Side-chain changes in an antibody Fv designed against YcnE

The site examined on YcnE, a putative monooxygenase from Bacillus, posed a problem of mixed chemistry. Across its helices, loop and strands, nonpolar side chains lay among charged and polar groups, which are costly to take out of water without supplying new partners. None of the antibodies described here was made or assayed, and all structures and binding effects were computed.

Target sequence: MIVLQAYIKVKPEKREEFLSEAQSLVQHSRAEEGNAQYDLFEKVGEENTFVMLEKWKDEAAMKFHNETAHFQGFVAKGKELLSAPLDVVRTELSE

Starting Fv: VH: QITLKESGPTLVKPTQTLTLTCTFSGFSDSTTNINISWIRQPPGKALEWLASIWFNDFEVYNPSLKSRLTVTKDTSKNQVVLTMTNMDPVDTATYYCARVWFLDLDYWGQGTLVTVSS VL: DIQMTQSPSSLSTSVGDRVTITCRASQDISDLLAWYQQKPGKAPKLLIYDASTLQSGVASRFSGSGSGTDFTFTISSLQPEDVATYFCQQTKSLHITFGQGTKLEIK

This is the structural model for those sequences.
């Protein structure tokens, strides 16, 4: 089991567009066979700071996810929507 | 101090496979967050992007060259490796690796000239 | 893919002159454009990002402007050390593309 915490800082003027794009990403990512969790959280007291909490079965599941249109479409919008690049923390869990 | 350095052969023969290594250091980010692009420049000509490897090993390739390219990341060695198959004299160029920061190329290696000839 | 068209291809001017280089994108890229300086035998150096923001440590005589499809790079007063080739890059698409370059010389 692989856990990702992707920290996301959003441009204030792009908040609504980001939330719309992120909802689509979450919906499609949860439909992937190798996905165990895909949830977006916002930091209390710090508007437009988010974390995506992701759980993937294995490396193959993450490689499949990286090749999906919903993932690549979201990443391609990052420059327009985000105020900083993603900060990703990876943790591997023993099964 | 942030550094990138390209290493590999400077001379290859036509049809051979080129393997280049980008070694990076001095970044405060985890290796997962280090995004690297490969760019080449034929002598006296424009820059051409070849491939990028993004966070979590997400790979992006120049569509015109995709069938010849593979990019991988070795997190244990702080290295990104580019492989380019079926080299031809037209592929003679200086090859650079660069850090991608929000799609800007803010740190570049010094480059390595690769000559393809018999 | 987004094509970048840069003009002029070469330029020869005098020390102290104002230099202007243009870059055009094949589609709207907002302000997502970078400018690079490449001195002979050296790797490119990032000067400007997001069309108009100077990279840290870059001299104030360099500037950029524009949005949408048309962009301008300016050197307010040319210095001898500015002899280089200048490139634009769109920063909207993951498929990175560059302008063909403008070679700047001092006459």
């Amino acid at each position: 089991m692989i856990v990702l915490q992707a920290y996301i800082k959003v441009k204030p003027e792009k908040r609504e567009e980001f939330l719309s794009e992120a909802q689509s990403l979450v919906q499609h990512s949860r439909a992937e066979e190798g996905n165990a969790q895909y949830d977006l959280f916002e930091k209390v007291g710090e508007e437009n700071t988010f974390v995506m909490l992701e759980k993937w079965k294995d490396e193959a599941a993450m490689k499949f996810h990286n090749e999906t249109a919903h993932f690549q479409g979201f990443v391609a919008k990052g420059k327009e929507l985000l105020s900083a690049p993603l900060d990703v923390v990876r943790t591997e869990l023993s099964e | 101090q942030i550094t990138l350095k390209e290493s590999g052969p400077t001379l290859v023969k036509p049809t051979q496979t080129l393997t280049l290594t980008c070694t990076f250091s001095g970044f405060s980010d985890s290796t997962t967050n280090i995004n690297i692009s490969w760019i080449r420049q034929p002598p006296g000509k424009a820059l051409e992007w070849l491939a990028s490897i993004w966070f979590n090993d997400f790979e992006v390739y120049n569509p015109s060259l995709k069938s010849r390219l593979t990019v991988t990341k070795d997190t244990s060695k702080n290295q990104v490796v580019l492989t380019m198959t079926n080299m031809d004299p037209v592929d003679t160029a200086t090859y650079y690796c660069a850090r991608v920061w929000f799609l800007d190329l803010d740190y570049w290696g010094q480059g390595t000239l690769v000559t393809v000839s018999s | 893919d987004i094509q970048m068209t840069q003009s002029p291809s070469s330029l020869s001017t005098s020390v102290g002159d104002r230099v202007t280089i243009t870059c055009r994108a094949s589609q709207d890229i907002s302000d997502l454009l970078a400018w690079y300086q490449q001195k002979p035998g050296k790797a490119p150096k990032l000067l400007i990002y997001d069309a108009s923001t100077l990279q840290s440590g870059v001299a104030s005589r360099f500037s950029g402007s524009g949005s949408g499809t048309d962009f301008t790079f300016t050197i307010s007063s040319l210095q001898p050390e500015d002899v280089a080739t200048y490139f634009c890059q769109q920063t909207k698409s993951l498929h990175i593309t560059f302008g063909q370059g403008t070679k700047l010389e001092i006459k």

Binder residues carry the prefix HC (heavy chain) or LC (light chain) and are numbered sequentially along each chain, not by an antibody scheme; unprefixed residues are the target's. Each round was made from, and compared with, the best design so far, called the reference.

In round 1, HC F102I in CDR-H3 was predicted to be severely damaging. The phenylalanine had lain against Lys79 and the loop from Leu82 to Pro85, with a backbone hydrogen bond to Lys79, whereas the variant could not be placed reliably. Isoleucine branches close to the main chain and may have disturbed that bond.

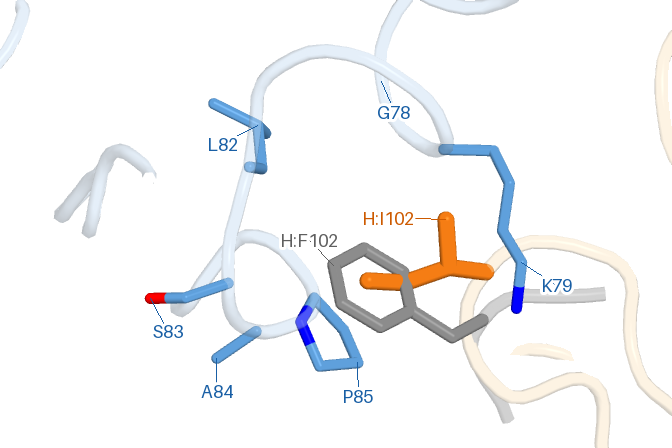
HC F102I beside Lys79 and Pro85, with the old side chain gray, the new one orange and target residues blue. Dashes in these pictures mark polar contacts in a single prediction; only those that persist from model to model count as bonds in the text.

In round 2, HC F58L in CDR-H2 sharply decreased predicted affinity. The ring had rested on the helical residues Asn66, Phe71, Gln72 and Val75. With no dependable structure for the variant, it was unclear why the smaller leucine fared so poorly in this background.

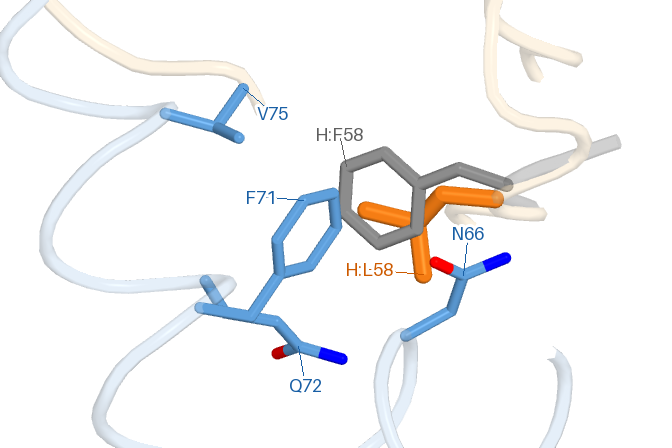
HC F58L superimposed on the reference pose, with Asn66, Phe71, Gln72 and Val75.

Round 3 combined HC N33I/L103Q with LC D50T/L94K and was expected to hurt greatly. HC Asn33 had hydrogen-bonded to Asp87 and the Val88 backbone, and LC Asp50 had formed a salt bridge with Lys79, roles their replacements could not fill. LC Leu94 had covered Val75 and Ala76, while HC Leu103 only grazed Lys79. The variant's placement was uncertain, and no single change could be blamed.

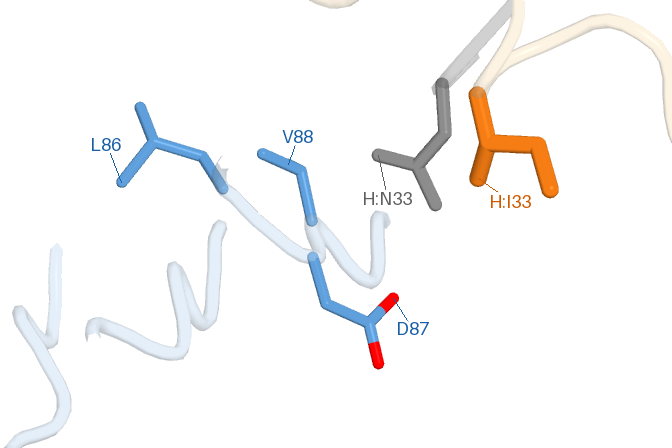
HC N33I overlaid on the reference pose, near Leu86, Asp87 and Val88.

HC N56M, in round 4, was predicted to be advantageous and entered the reference. The CDR-H2 asparagine had offered only a backbone hydrogen bond to Asn66. Methionine kept it and also reached Leu4, Met62, Val88 and Arg90, while LC Leu32 gained contact with Glu80. The long, flexible side chain probably helped by covering a largely nonpolar patch.

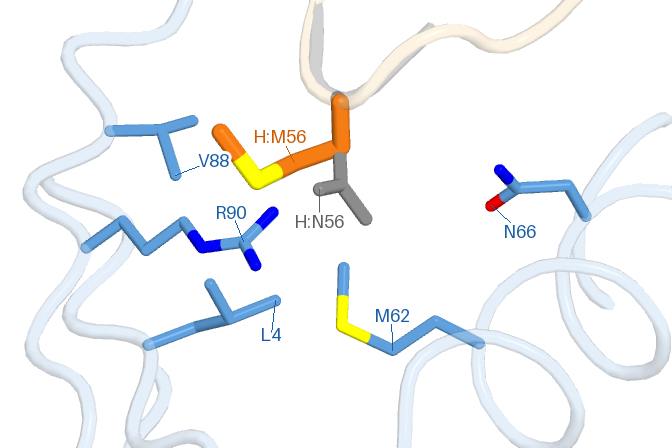
HC N56M among Leu4, Met62, Asn66, Val88 and Arg90.

For round 5, HC F55N/F58W/F102E with LC T91E, the predicted effect was strongly negative. HC Phe55 had contacted Phe71, Leu86 and Val88, HC Phe58 the helical surface, and both HC Phe102 and LC Thr91 had touched Lys79. No trustworthy complex emerged. Lost nonpolar contact or an excess of acids around Lys79 may have contributed.

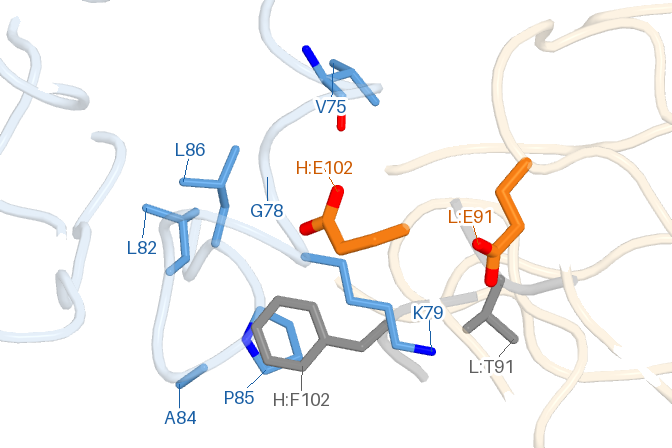
HC F102E and LC T91E near Val75, Lys79 and Pro85.

In round 6, HC V60L increased predicted affinity and was carried forward. The CDR-H2 valine had made no persistent contact, and leucine merely brushed Gln72. Elsewhere, LC Leu94 gained Gln72, HC Phe58 lost Val75, and HC Asp57 came near the like-charged Glu59. These mixed shifts did not clearly explain the gain.

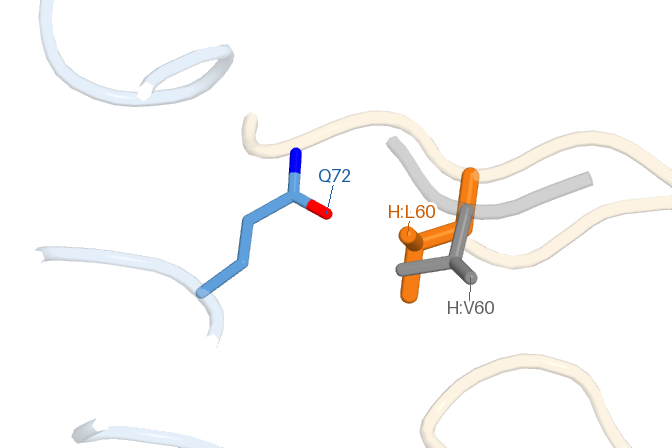
HC V60L next to Gln72.

HC D57P, in round 7, was predicted to be tolerated, without benefit, and was not kept. Proline removed the CDR-H2 charge near Glu59 and made a backbone hydrogen bond to Asn66. However, HC Met56 lost its own bond to Asn66 and exchanged contact with Leu4 for Arg90, so gains and losses may have cancelled.

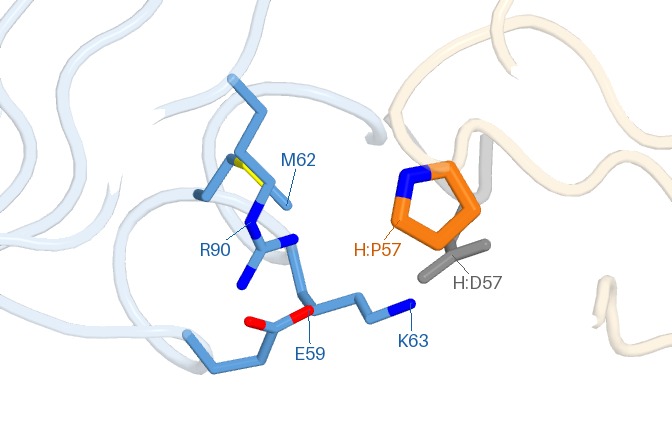
HC D57P with Glu59, Met62, Lys63 and Arg90.

In round 8, HC F55L was expected to hurt badly. This CDR-H2 ring had spanned Phe71, Leu86 and Val88, but leucine reached only Val88. LC Leu94 also lost Gln72, and HC Asp57 moved away from Glu59. Hydrophobicity alone seemed insufficient here, where a broad ring could bridge helix and strand.

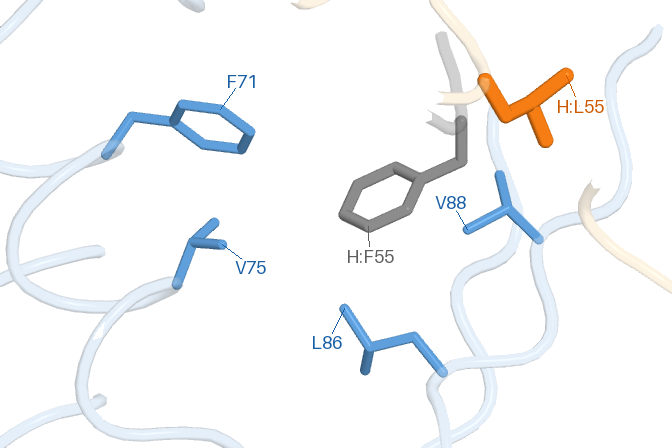
HC F55L facing Phe71, Val75, Leu86 and Val88.

Round 9 introduced HC F55T/D57Q/F102M/D104Y, and predicted affinity decreased steeply. The set removed the ring against Phe71, the ring against the target loop, the charge near Glu59 and the salt bridge from HC Asp104 to Lys79. No reliable binding mode was found. Given round 8, losing HC Phe55 might have sufficed, though the effects were not separated.

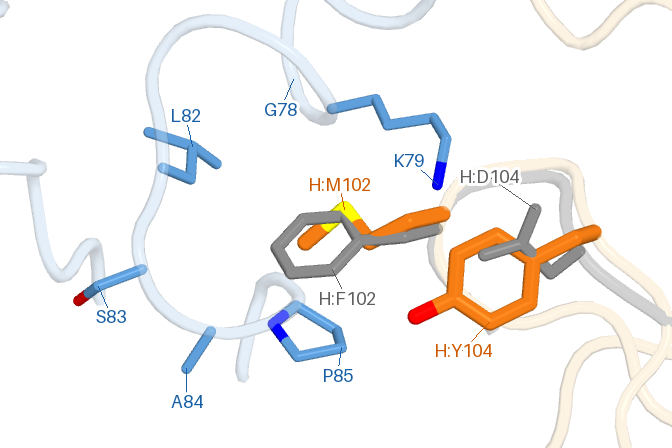
HC F102M/D104Y placed on the reference pose, beside Lys79 and Leu82 to Pro85.

The predicted effect of HC F102N, in round 10, was neutral, and the reference stood. Asparagine gave up the ring's contacts with Gly78, Lys79 and the loop but preserved the backbone hydrogen bond to Lys79, while HC Leu103 settled against that lysine. The ring therefore appeared dispensable, suggesting that isoleucine's shape had been the difficulty in round 1.

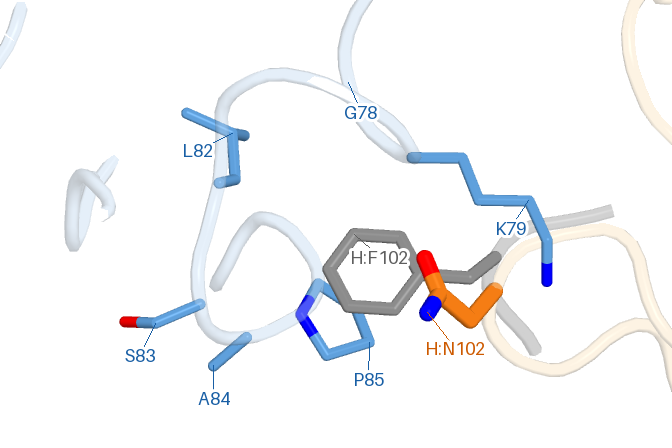
HC F102N with Gly78, Lys79 and Leu82 to Pro85.

In round 11, LC L32T left predicted affinity essentially unchanged and was not adopted. The CDR-L1 leucine had touched Lys79 and Glu80, and the shorter threonine retained only Lys79. The contact with Glu80 was apparently worth little.

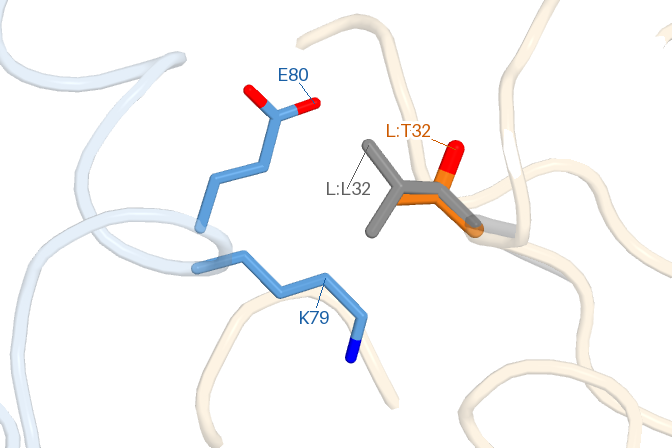
LC L32T beside Lys79 and Glu80.

Round 12, HC W54M/F58L/W101Y/F102L, was expected to help and became the reference. HC Met54 scarcely reached Val75, which the tryptophan had covered, but HC Phe55 now contacted it. HC Leu58 retained Asn66, Phe71 and Gln72, and HC Tyr101 stayed on Pro85. HC Leu102 kept the backbone hydrogen bond and a reduced footprint on Lys79, Ala84 and Pro85. At Lys79, HC Leu103 gained contact as LC Thr91 lost it.

No individual change could be credited. Notably, HC F58L had been strongly unfavorable alone, so its effect seemed to depend on the surrounding residues, several of which had changed since round 2.

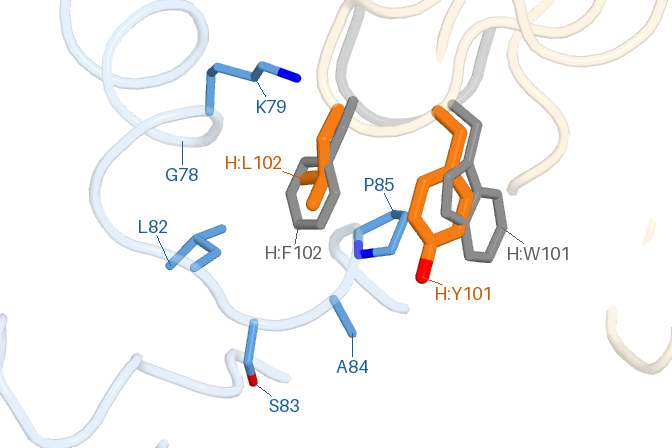
HC W101Y/F102L near Lys79, Ala84 and Pro85.

HC L102D, in round 13, was predicted to be damaging and was discarded. Aspartate held the backbone bond and contact with Lys79 but lost Ala84 and Pro85, while LC Thr91 regained Lys79 and LC Lys92 formed a salt bridge with Glu80. Because the similarly sized asparagine had been tolerated in an earlier background, charge was a likelier cause than lost packing alone. A carboxylate is costly to desolvate, and Lys79 already had acidic partners.

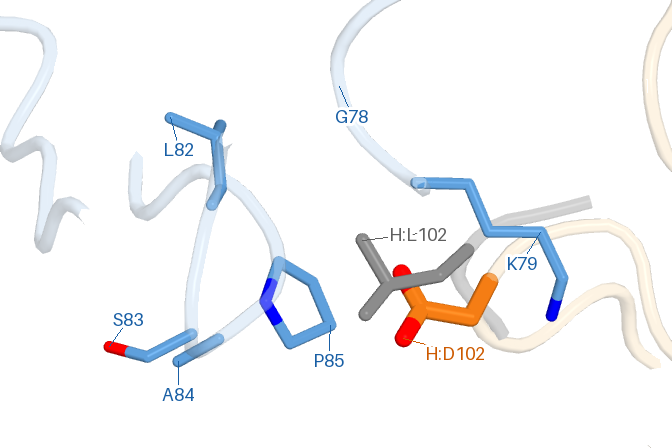
HC L102D alongside Lys79 and Leu82 to Pro85.

In round 14, LC K92R had no appreciable predicted effect and was not retained. The CDR-L3 lysine had only skimmed Ala76 and Glu80. Arginine formed a salt bridge with Glu80 but also approached Lys77, so repulsion may have offset attraction.

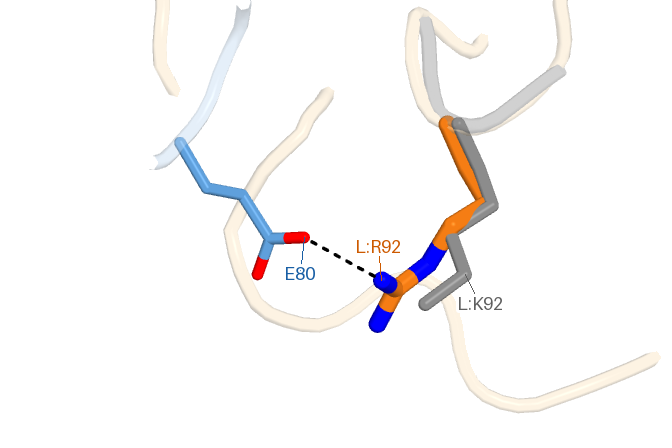
LC K92R next to Glu80.

HC T32Y, in round 15, was predicted to be tolerated but did not displace the reference. The CDR-H1 threonine had been in marginal contact with Val88, whereas tyrosine lay against Val88 and Arg90. The contacts did not reveal why the added surface brought no gain.

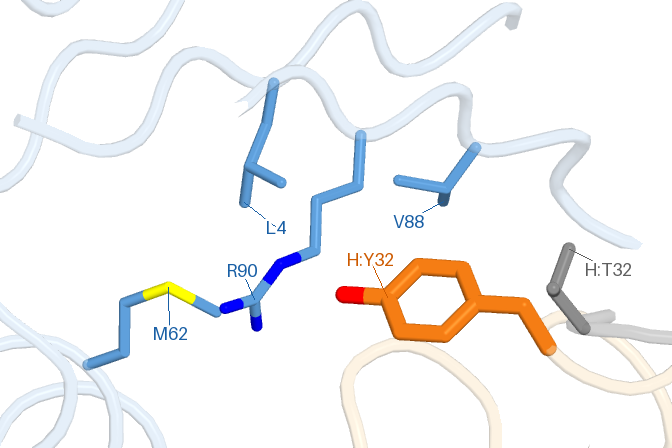
HC T32Y with Leu4, Met62, Val88 and Arg90.

The best design overall was that of round 12, which carried HC W54M/N56M/F58L/V60L/W101Y/F102L and the original light chain. It was predicted to be far superior to the starting Fv, and its interface was modelled with confidence.

Final Fv: VH: QITLKESGPTLVKPTQTLTLTCTFSGFSDSTTNINISWIRQPPGKALEWLASIMFMDLELYNPSLKSRLTVTKDTSKNQVVLTMTNMDPVDTATYYCARVYLLDLDYWGQGTLVTVSS VL: DIQMTQSPSSLSTSVGDRVTITCRASQDISDLLAWYQQKPGKAPKLLIYDASTLQSGVASRFSGSGSGTDFTFTISSLQPEDVATYFCQQTKSLHITFGQGTKLEIK

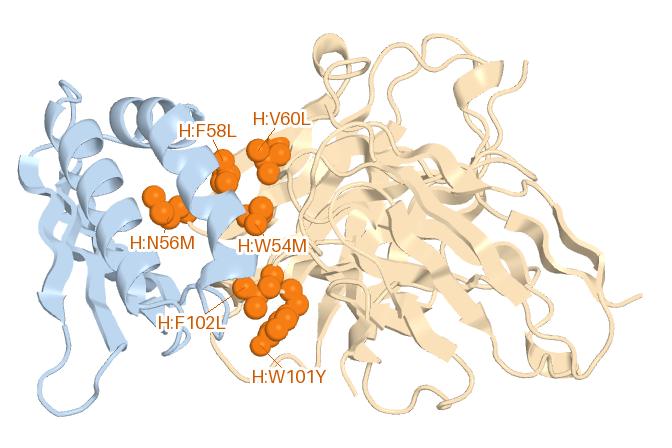
The final complex, with YcnE pale blue, the Fv pale orange and side chains that differ from the start as orange spheres.

Taken together, the predictions favored a nonpolar CDR-H2 over Phe71 and Val88, with an aromatic ring at HC 55, a long hydrophobic side chain such as methionine at HC 56, and leucine at the peripheral HC 60. Leucine at HC 58 was favored only alongside other changes. The preferred designs kept an aromatic at HC 101 on Pro85, LC Leu94 on Val75 and Ala76, HC Asn33 bonded to the strand, and HC Asp104 and LC Asp50 paired with Lys79, although none of these was varied alone. At HC 102, the backbone bond to Lys79 seemed to matter more than bulk, with phenylalanine, leucine and asparagine all accommodated. The predictions argued against shrinking HC Phe55 or placing isoleucine or an acid at HC 102, and offered no reward for the extra contacts tried at HC 32 and LC 92.